The target is a tetratricopeptide repeat protein from Bacteroidales, or possibly one domain of it, and the binder is a nanobody.

Target: MEQLNTIKELINQGSVEGAIQRLDQMLQTDFPGKDEAYYLRGNAYRKLGNWQQALNNYRYAIDLNPESPAQQAHQMVMDILNFFNKDMYNQ

Starting nanobody: QVQLQESGGGLVQPGGSLRLSCAASGLNFSIALMGWFRQAPGKEREFVAMILGSDGITDYADSVKGRFTISRDNGKNTVYLQMDSLKPEDTAVYYCAAQDLDDDGDSVRIKENSWGQGTQVTVSS

Predicted starting complex, target first:
Amino acid sequence: MEQLNTIKELINQGSVEGAIQRLDQMLQTDFPGKDEAYYLRGNAYRKLGNWQQALNNYRYAIDLNPESPAQQAHQMVMDILNFFNKDMYNQ
Amino acid sequence: QVQLQESGGGLVQPGGSLRLSCAASGLNFSIALMGWFRQAPGKEREFVAMILGSDGITDYADSVKGRFTISRDNGKNTVYLQMDSLKPEDTAVYYCAAQDLDDDGDSVRIKENSWGQGTQVTVSS
């Protein structure tokens, strides 16, 4: 729990690659909160602009916990992508 | 302040090729969504192609698949549209578009949507 909060702060502060490295190591073990670790790794990849990995990690989190905040995060990414294709021209 | 500058339009014969360029500034090029739209006389502006962030995933309108290729050069903050096998139906003003994003780690949102001035592409015998 404290380790995940530290990782969340790293992502928010822009130390995204370091956050991913820590999450990669954690996710090779069994621990309570793997869904939150995948959610945070999704947020980190999103901040890097790696949309495919962001969505992949959100799906991993959702598979472990259907009530994960990754549900909303995944939908928000899809909404942004759909807006560009379907609504940009209305400006 | 986002600025988009298109270039590369012109007159070409059917079956010919053109390459459009869009130089971008004032946005986070690594995360931004960029693409091309076009508008023919008397018609609505329509989607042509987009390229996603730093991972470079692309999407195309059905009418241009296999003929047009979008790409990006992150070192030059520039997006390209290679247009091959051009048809008279491709005649339009082509607009570069950008969706700059703001991501604070907790959430992502659209910061600004921007359009270039447009570049004319004419495909005629």

The site is mostly helical. The target's Trp51, Ile80, Leu81, Phe83 and Phe84 form a hydrophobic surface, flanked by basic Arg46 and Lys47 and a short loop at Gly49 and Asn50. Numbering runs sequentially along each chain. All structures and binding outcomes here are computed, not measured. Every swap is in the nanobody, and each trial is compared with the best design so far, the reference.

## Trial 1: positions 53, 105 and 106

Gly53Met, Gly105His and Asp106Gln score far below the reference. In the starting CDR3, Gly105 hydrogen-bonds through its backbone to target Arg46, and Asp106 forms a salt bridge with target Lys8. Gln cannot supply that charge, and replacing two glycines may strain the loops, but the variant has no reliable pose to check.

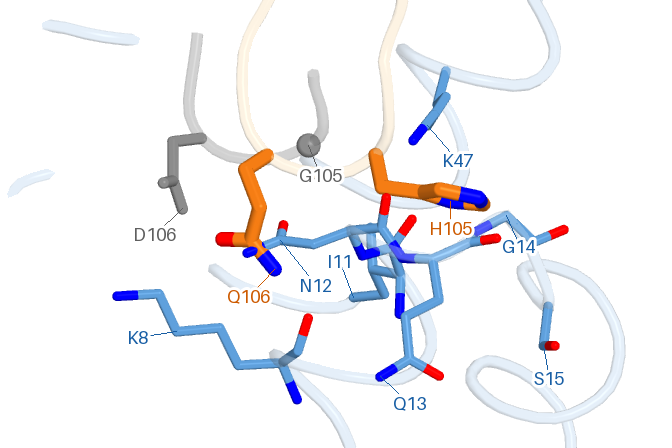
Gly105His and Asp106Gln on the earlier pose near target Lys8, Asn12 and Lys47, with old side chains gray, new ones orange and target residues blue. Dashes in these pictures mark polar contacts in a single prediction; the text counts only contacts that most of the models share.

## Trial 2: positions 54, 101, 107 and 108

Ser54Arg, Leu101Phe, Ser107Thr and Val108Phe are predicted to weaken binding. In the reference, Ser54 hydrogen-bonds to the backbone of target Gly49, while Leu101 and Val108 both lean on target Ile80. Two new rings might crowd that spot, though the uncertain pose singles out no swap.

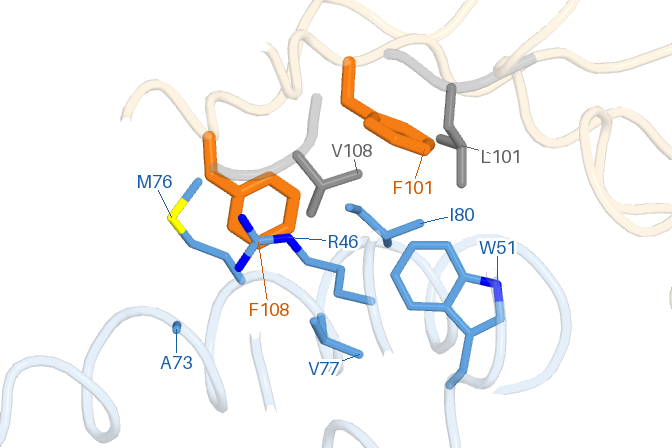
Val108Phe and Leu101Phe beside target Arg46, Trp51, Met76 and Ile80.

## Trial 3: positions 33 and 53

Leu33Trp with Gly53Ala comes out far behind in the prediction, with no dependable pose. Leu33 in CDR1 sits among target Trp51, Ile80, Leu81 and Phe84, where an indole may be too large. Gly53 in CDR2 is also replaced again, so either swap could be responsible.

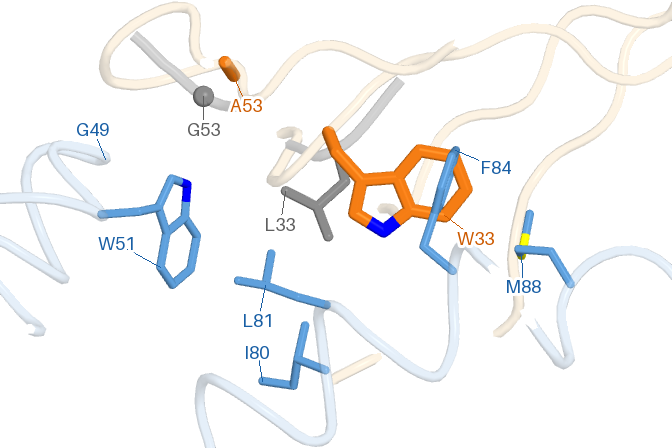
Leu33Trp and Gly53Ala on the earlier pose, by target Gly49, Trp51 and Phe84.

## Trial 4: positions 101 and 104

With Leu101Val and Asp104Arg, predicted binding is greatly reduced. Val has less reach toward target Trp51 and Ile80, and Arg puts a positive charge near target Lys47. Both explanations are inferences, since the complex is not confidently modelled.

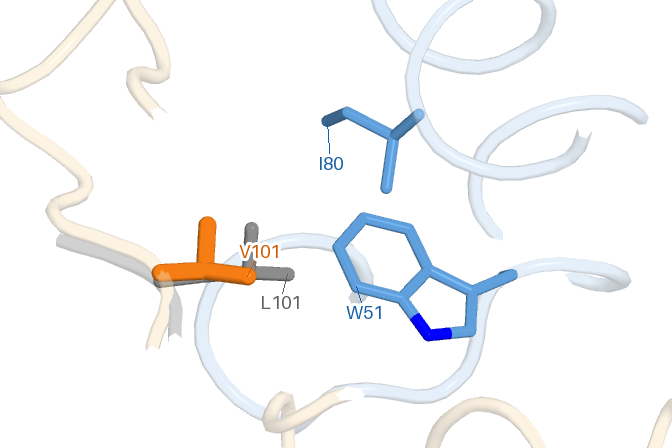
Leu101Val next to target Trp51 and Ile80.

## Trial 5: positions 35 and 98

Gly35Thr plus Ala98Pro is computed to be strongly unfavorable and yields no clear pose. Both original residues only graze target Phe84. Thr may fill space that ring needs, or Pro may distort the base of CDR3.

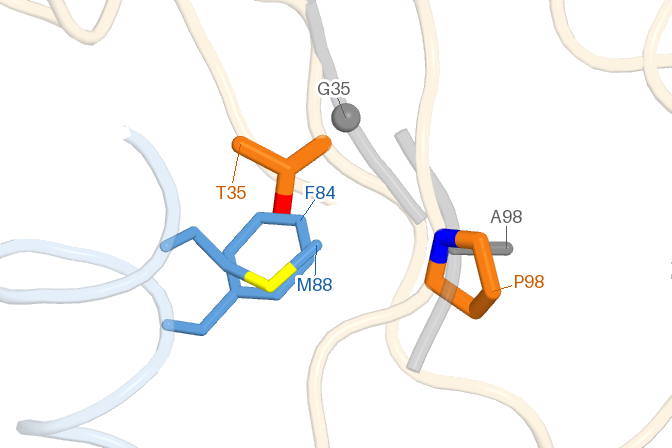
Gly35Thr and Ala98Pro on the earlier pose, near target Phe84 and Met88.

## Trial 6: positions 34, 55 and 113

Met34Val, Asp55Gly and Asn113Arg leave predicted binding essentially unchanged. Arg113 trades contact with target Met88 and Gln91 for a salt bridge to Asp87 and a hydrogen bond to the Phe84 backbone. Gly55 gives up Asp's hydrogen bonds to the backbone of target Trp51 and Gln52 but makes one to Gly49. Val34 stays peripheral. Gains and losses may cancel, and the starting design remains the reference.

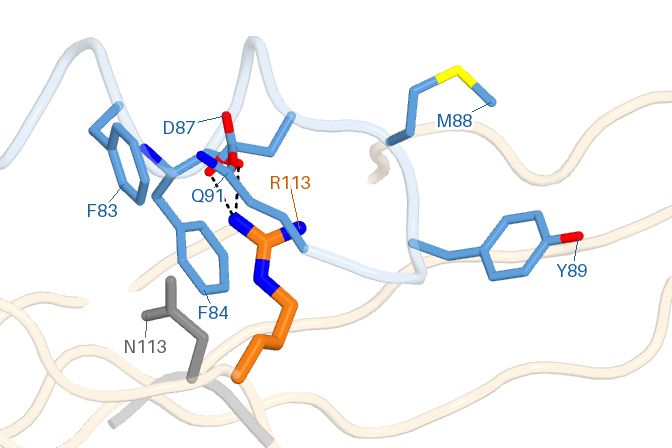
Asn113Arg among target Phe84, Asp87, Met88 and Gln91.

## Trial 7: positions 35 and 53

Gly35Leu and Gly53Ser score well below the reference, without a trustworthy pose. These glycines lie by target Phe84 and Trp51, respectively. Every variant replacing either has fallen far behind, suggesting tight space or a backbone that needs glycine, though neither is changed alone.

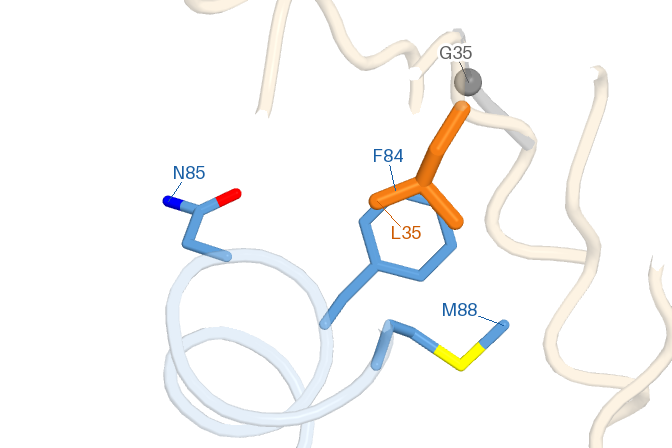
Gly35Leu on the earlier pose, near target Phe84, Asn85 and Met88.

## Trial 8: positions 101, 104, 108 and 110

Leu101Trp, Asp104Trp, Val108Tyr and Ile110Met are predicted to weaken binding sharply. The aliphatic residues at 101, 108 and 110 cover target Trp51, Met76, Ile80 and Phe83. Three large aromatics may overfill CDR3's side of the interface, but no convincing pose emerges.

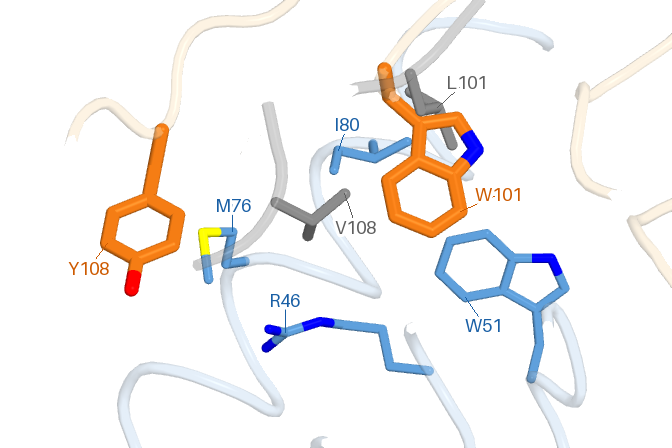
Val108Tyr and Leu101Trp on the earlier pose, against target Arg46, Trp51, Met76 and Ile80.

## Trial 9: positions 30, 55, 106 and 113

Ser30Arg, Asp55Gly, Asp106Ser and Asn113Gln come out ahead in the prediction. Arg30 rests against target Leu48, which Ser only brushed, and Gln113 keeps contact with target Met88. The binder's Ile31 gains a backbone hydrogen bond to target Trp51, as in trial 6, so the shared Gly55 may let the loops settle differently. Ser106 drops the salt bridge to target Lys8, which appears dispensable. No swap can take sole credit, and all four enter the new reference.

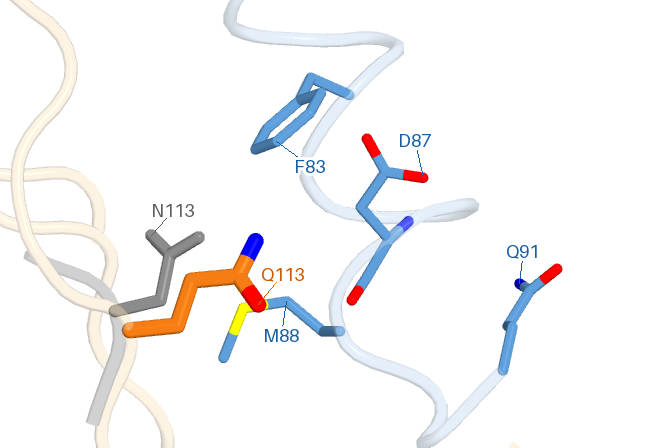
Asn113Gln near target Phe83, Asp87, Met88 and Gln91.

## Trial 10: positions 52 and 110

Predicted binding is much reduced by Leu52Tyr and Ile110Tyr. Leu52 in CDR2 nestles against target Trp51 and Leu81, while Ile110 lightly touches target Phe83. A rigid ring with a hydroxyl may suit these nonpolar spots poorly, though the pose is too uncertain to tell.

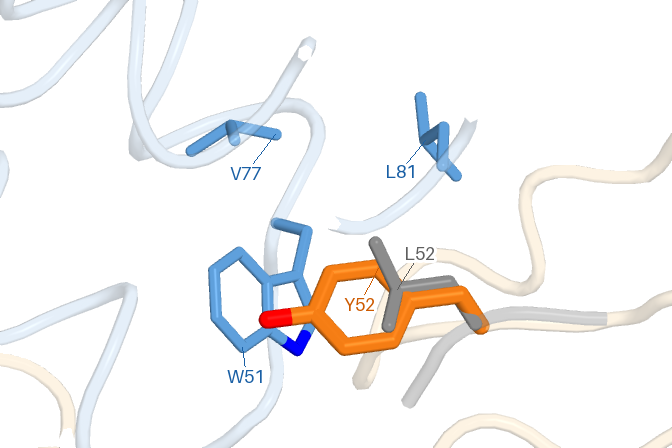
Leu52Tyr on the earlier pose, beside target Trp51, Val77 and Leu81.

## Trial 11: positions 30, 34 and 106

Arg30Ser, Met34Glu and Ser106Arg are computed to be highly unfavorable, with no settled pose. Ser30 likely forfeits the contact with target Leu48, Glu34 puts charge where a nanobody usually has hydrophobic core, and Arg106 could be repelled by target Arg46.

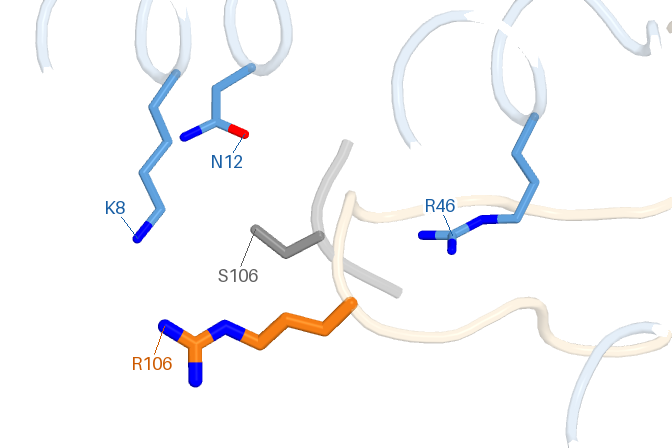
Ser106Arg near target Lys8, Asn12 and Arg46.

## Trial 12: positions 34 and 101

Met34Val with Leu101Phe scores above the reference and replaces it. Phe101 meets the same target residues as Leu, Trp51 and Ile80, plausibly covering them more fully. Val34 still only skims target Phe84, although an internal effect is possible. Phe101 also appeared in trial 2, so that setback probably involved its companion swaps.

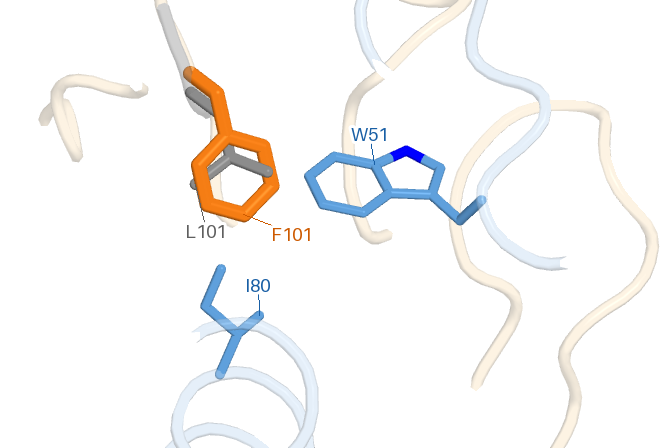
Leu101Phe against target Trp51 and Ile80.

## Trial 13: positions 52, 55 and 103

Leu52Ile, Gly55Gln and Asp103Thr land far behind in the prediction. In the reference, Asp103 pairs with target Arg46 and hydrogen-bonds to the Lys47 backbone, and Gly55 bonds to the backbone of target Gly49. Thr cannot make the salt bridge, and the other swaps may disturb CDR2. Without a reliable pose, these effects cannot be separated.

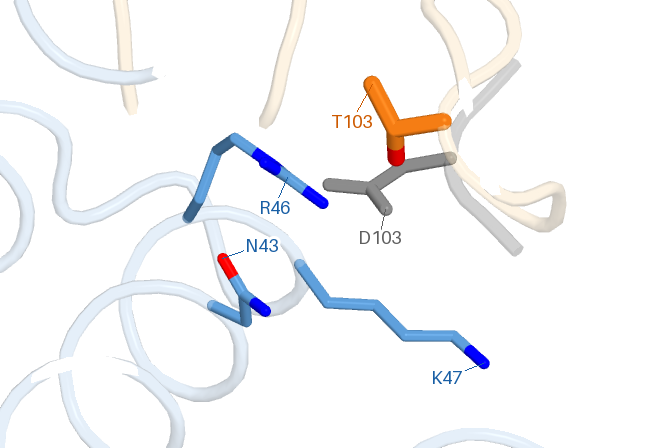
Asp103Thr on the earlier pose, by target Asn43, Arg46 and Lys47.

## Trial 14: positions 99 and 107

Gln99Val and Ser107Thr are predicted to weaken binding greatly. Val99 does pack against target Phe83 and Phe84, which Gln hardly reached, and Thr107 makes only a glancing contact with target Tyr39. However, hydrogen bonds from Gly55 to target Gly49 and from Asp103 to target Lys47 disappear. Those losses may contribute, but hardly explain so large a drop.

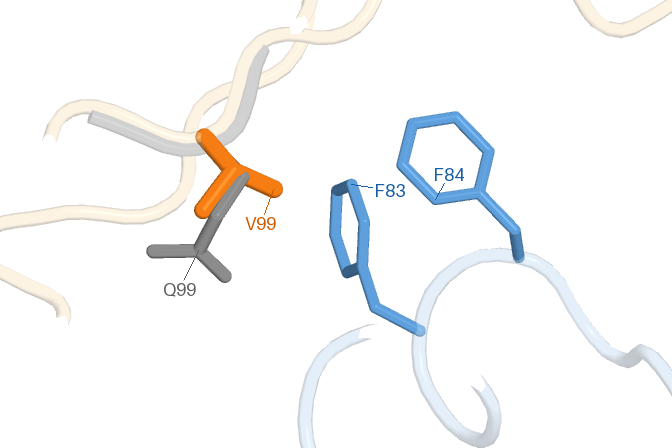
Gln99Val near target Phe83 and Phe84, with the old binder laid onto the new pose.

## Trial 15: positions 97, 99 and 109

With Ala97Ser, Gln99Val and Arg109Gly, predicted binding is improved, making this the reference. Val99 again lies against target Phe83 and Phe84, a good nonpolar match, while Ser97 eases off Phe84. Arg109 had no stable contact, and Gly may free CDR3, where Gly105 now hydrogen-bonds to target Asn43. Since Val99 is tolerated here, trial 14's drop may reflect Thr107, or Val99 may need its new neighbors.

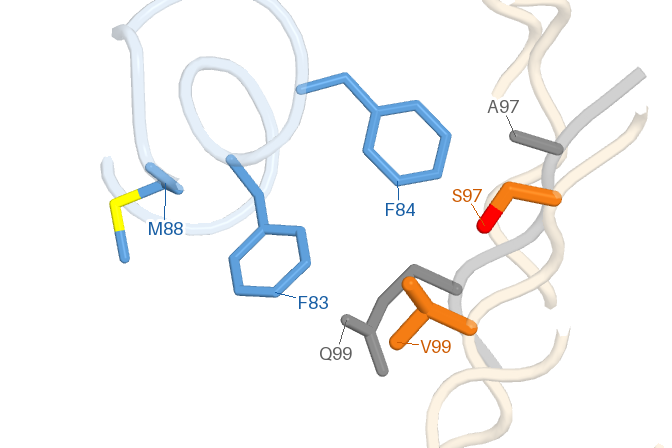
Gln99Val and Ala97Ser beside target Phe83, Phe84 and Met88.

## Trial 16: positions 97, 101 and 107

Ser97Ala, Phe101Leu and Ser107Gly score far below the reference, and the pose becomes uncertain. Two swaps restore starting residues, one removing the ring from target Trp51 and Ile80. Ser107 scarcely touches target Arg46, yet every variant replacing it has fallen behind, so it may help shape the loop.

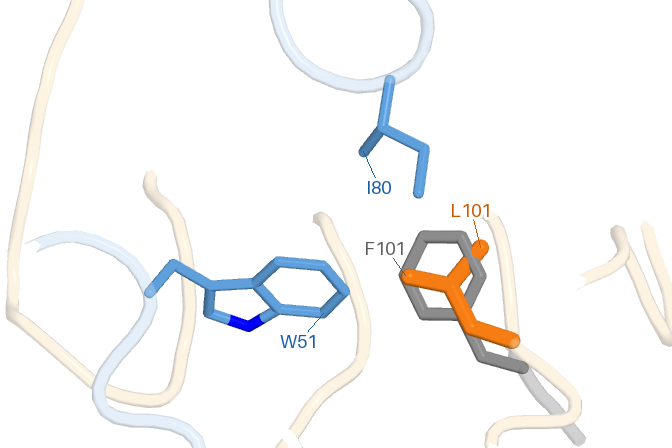
Phe101Leu on the earlier pose, next to target Trp51 and Ile80.

## What the target wants

The best design comes from trial 15. It has a confidently modelled interface and is predicted to bind far better than the start, carrying Ser30Arg, Met34Val, Asp55Gly, Ala97Ser, Gln99Val, Leu101Phe, Asp106Ser, Arg109Gly and Asn113Gln.

Final nanobody: QVQLQESGGGLVQPGGSLRLSCAASGLNFRIALVGWFRQAPGKEREFVAMILGSGGITDYADSVKGRFTISRDNGKNTVYLQMDSLKPEDTAVYYCSAVDFDDDGSSVGIKEQSWGQGTQVTVSS

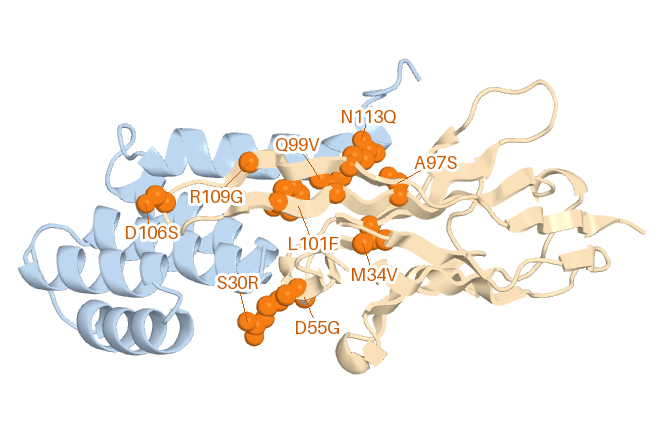
The final complex, with the target pale blue, the binder pale orange and side chains that differ from the start as orange spheres.

The predictions favor close-fitting hydrophobic cover. The binder's Leu52, Ile57 and Phe101 surround target Trp51 and extend to Ile80 and Leu81. Its Leu33, Val99 and Ile110, with framework Phe37 and Phe47, cover the target's Phe83 and Phe84 pair.

At the rim, they favor an acid at binder position 103 facing target Arg46, Ser54 bonding to the backbone of target Leu48 and Gly49, and Asp59 bonding to target Asn85. The long Arg30 side chain reaches target Leu48. Small binder residues appear to suit positions 35, 53, 55 and 107.

The predictions disfavor variants that add positive charge at binder positions 104 or 106, put charge at 34, or place large aromatics at 33, 52, 108 or 110. Every trial combines swaps, so these preferences remain inferences from recurring patterns.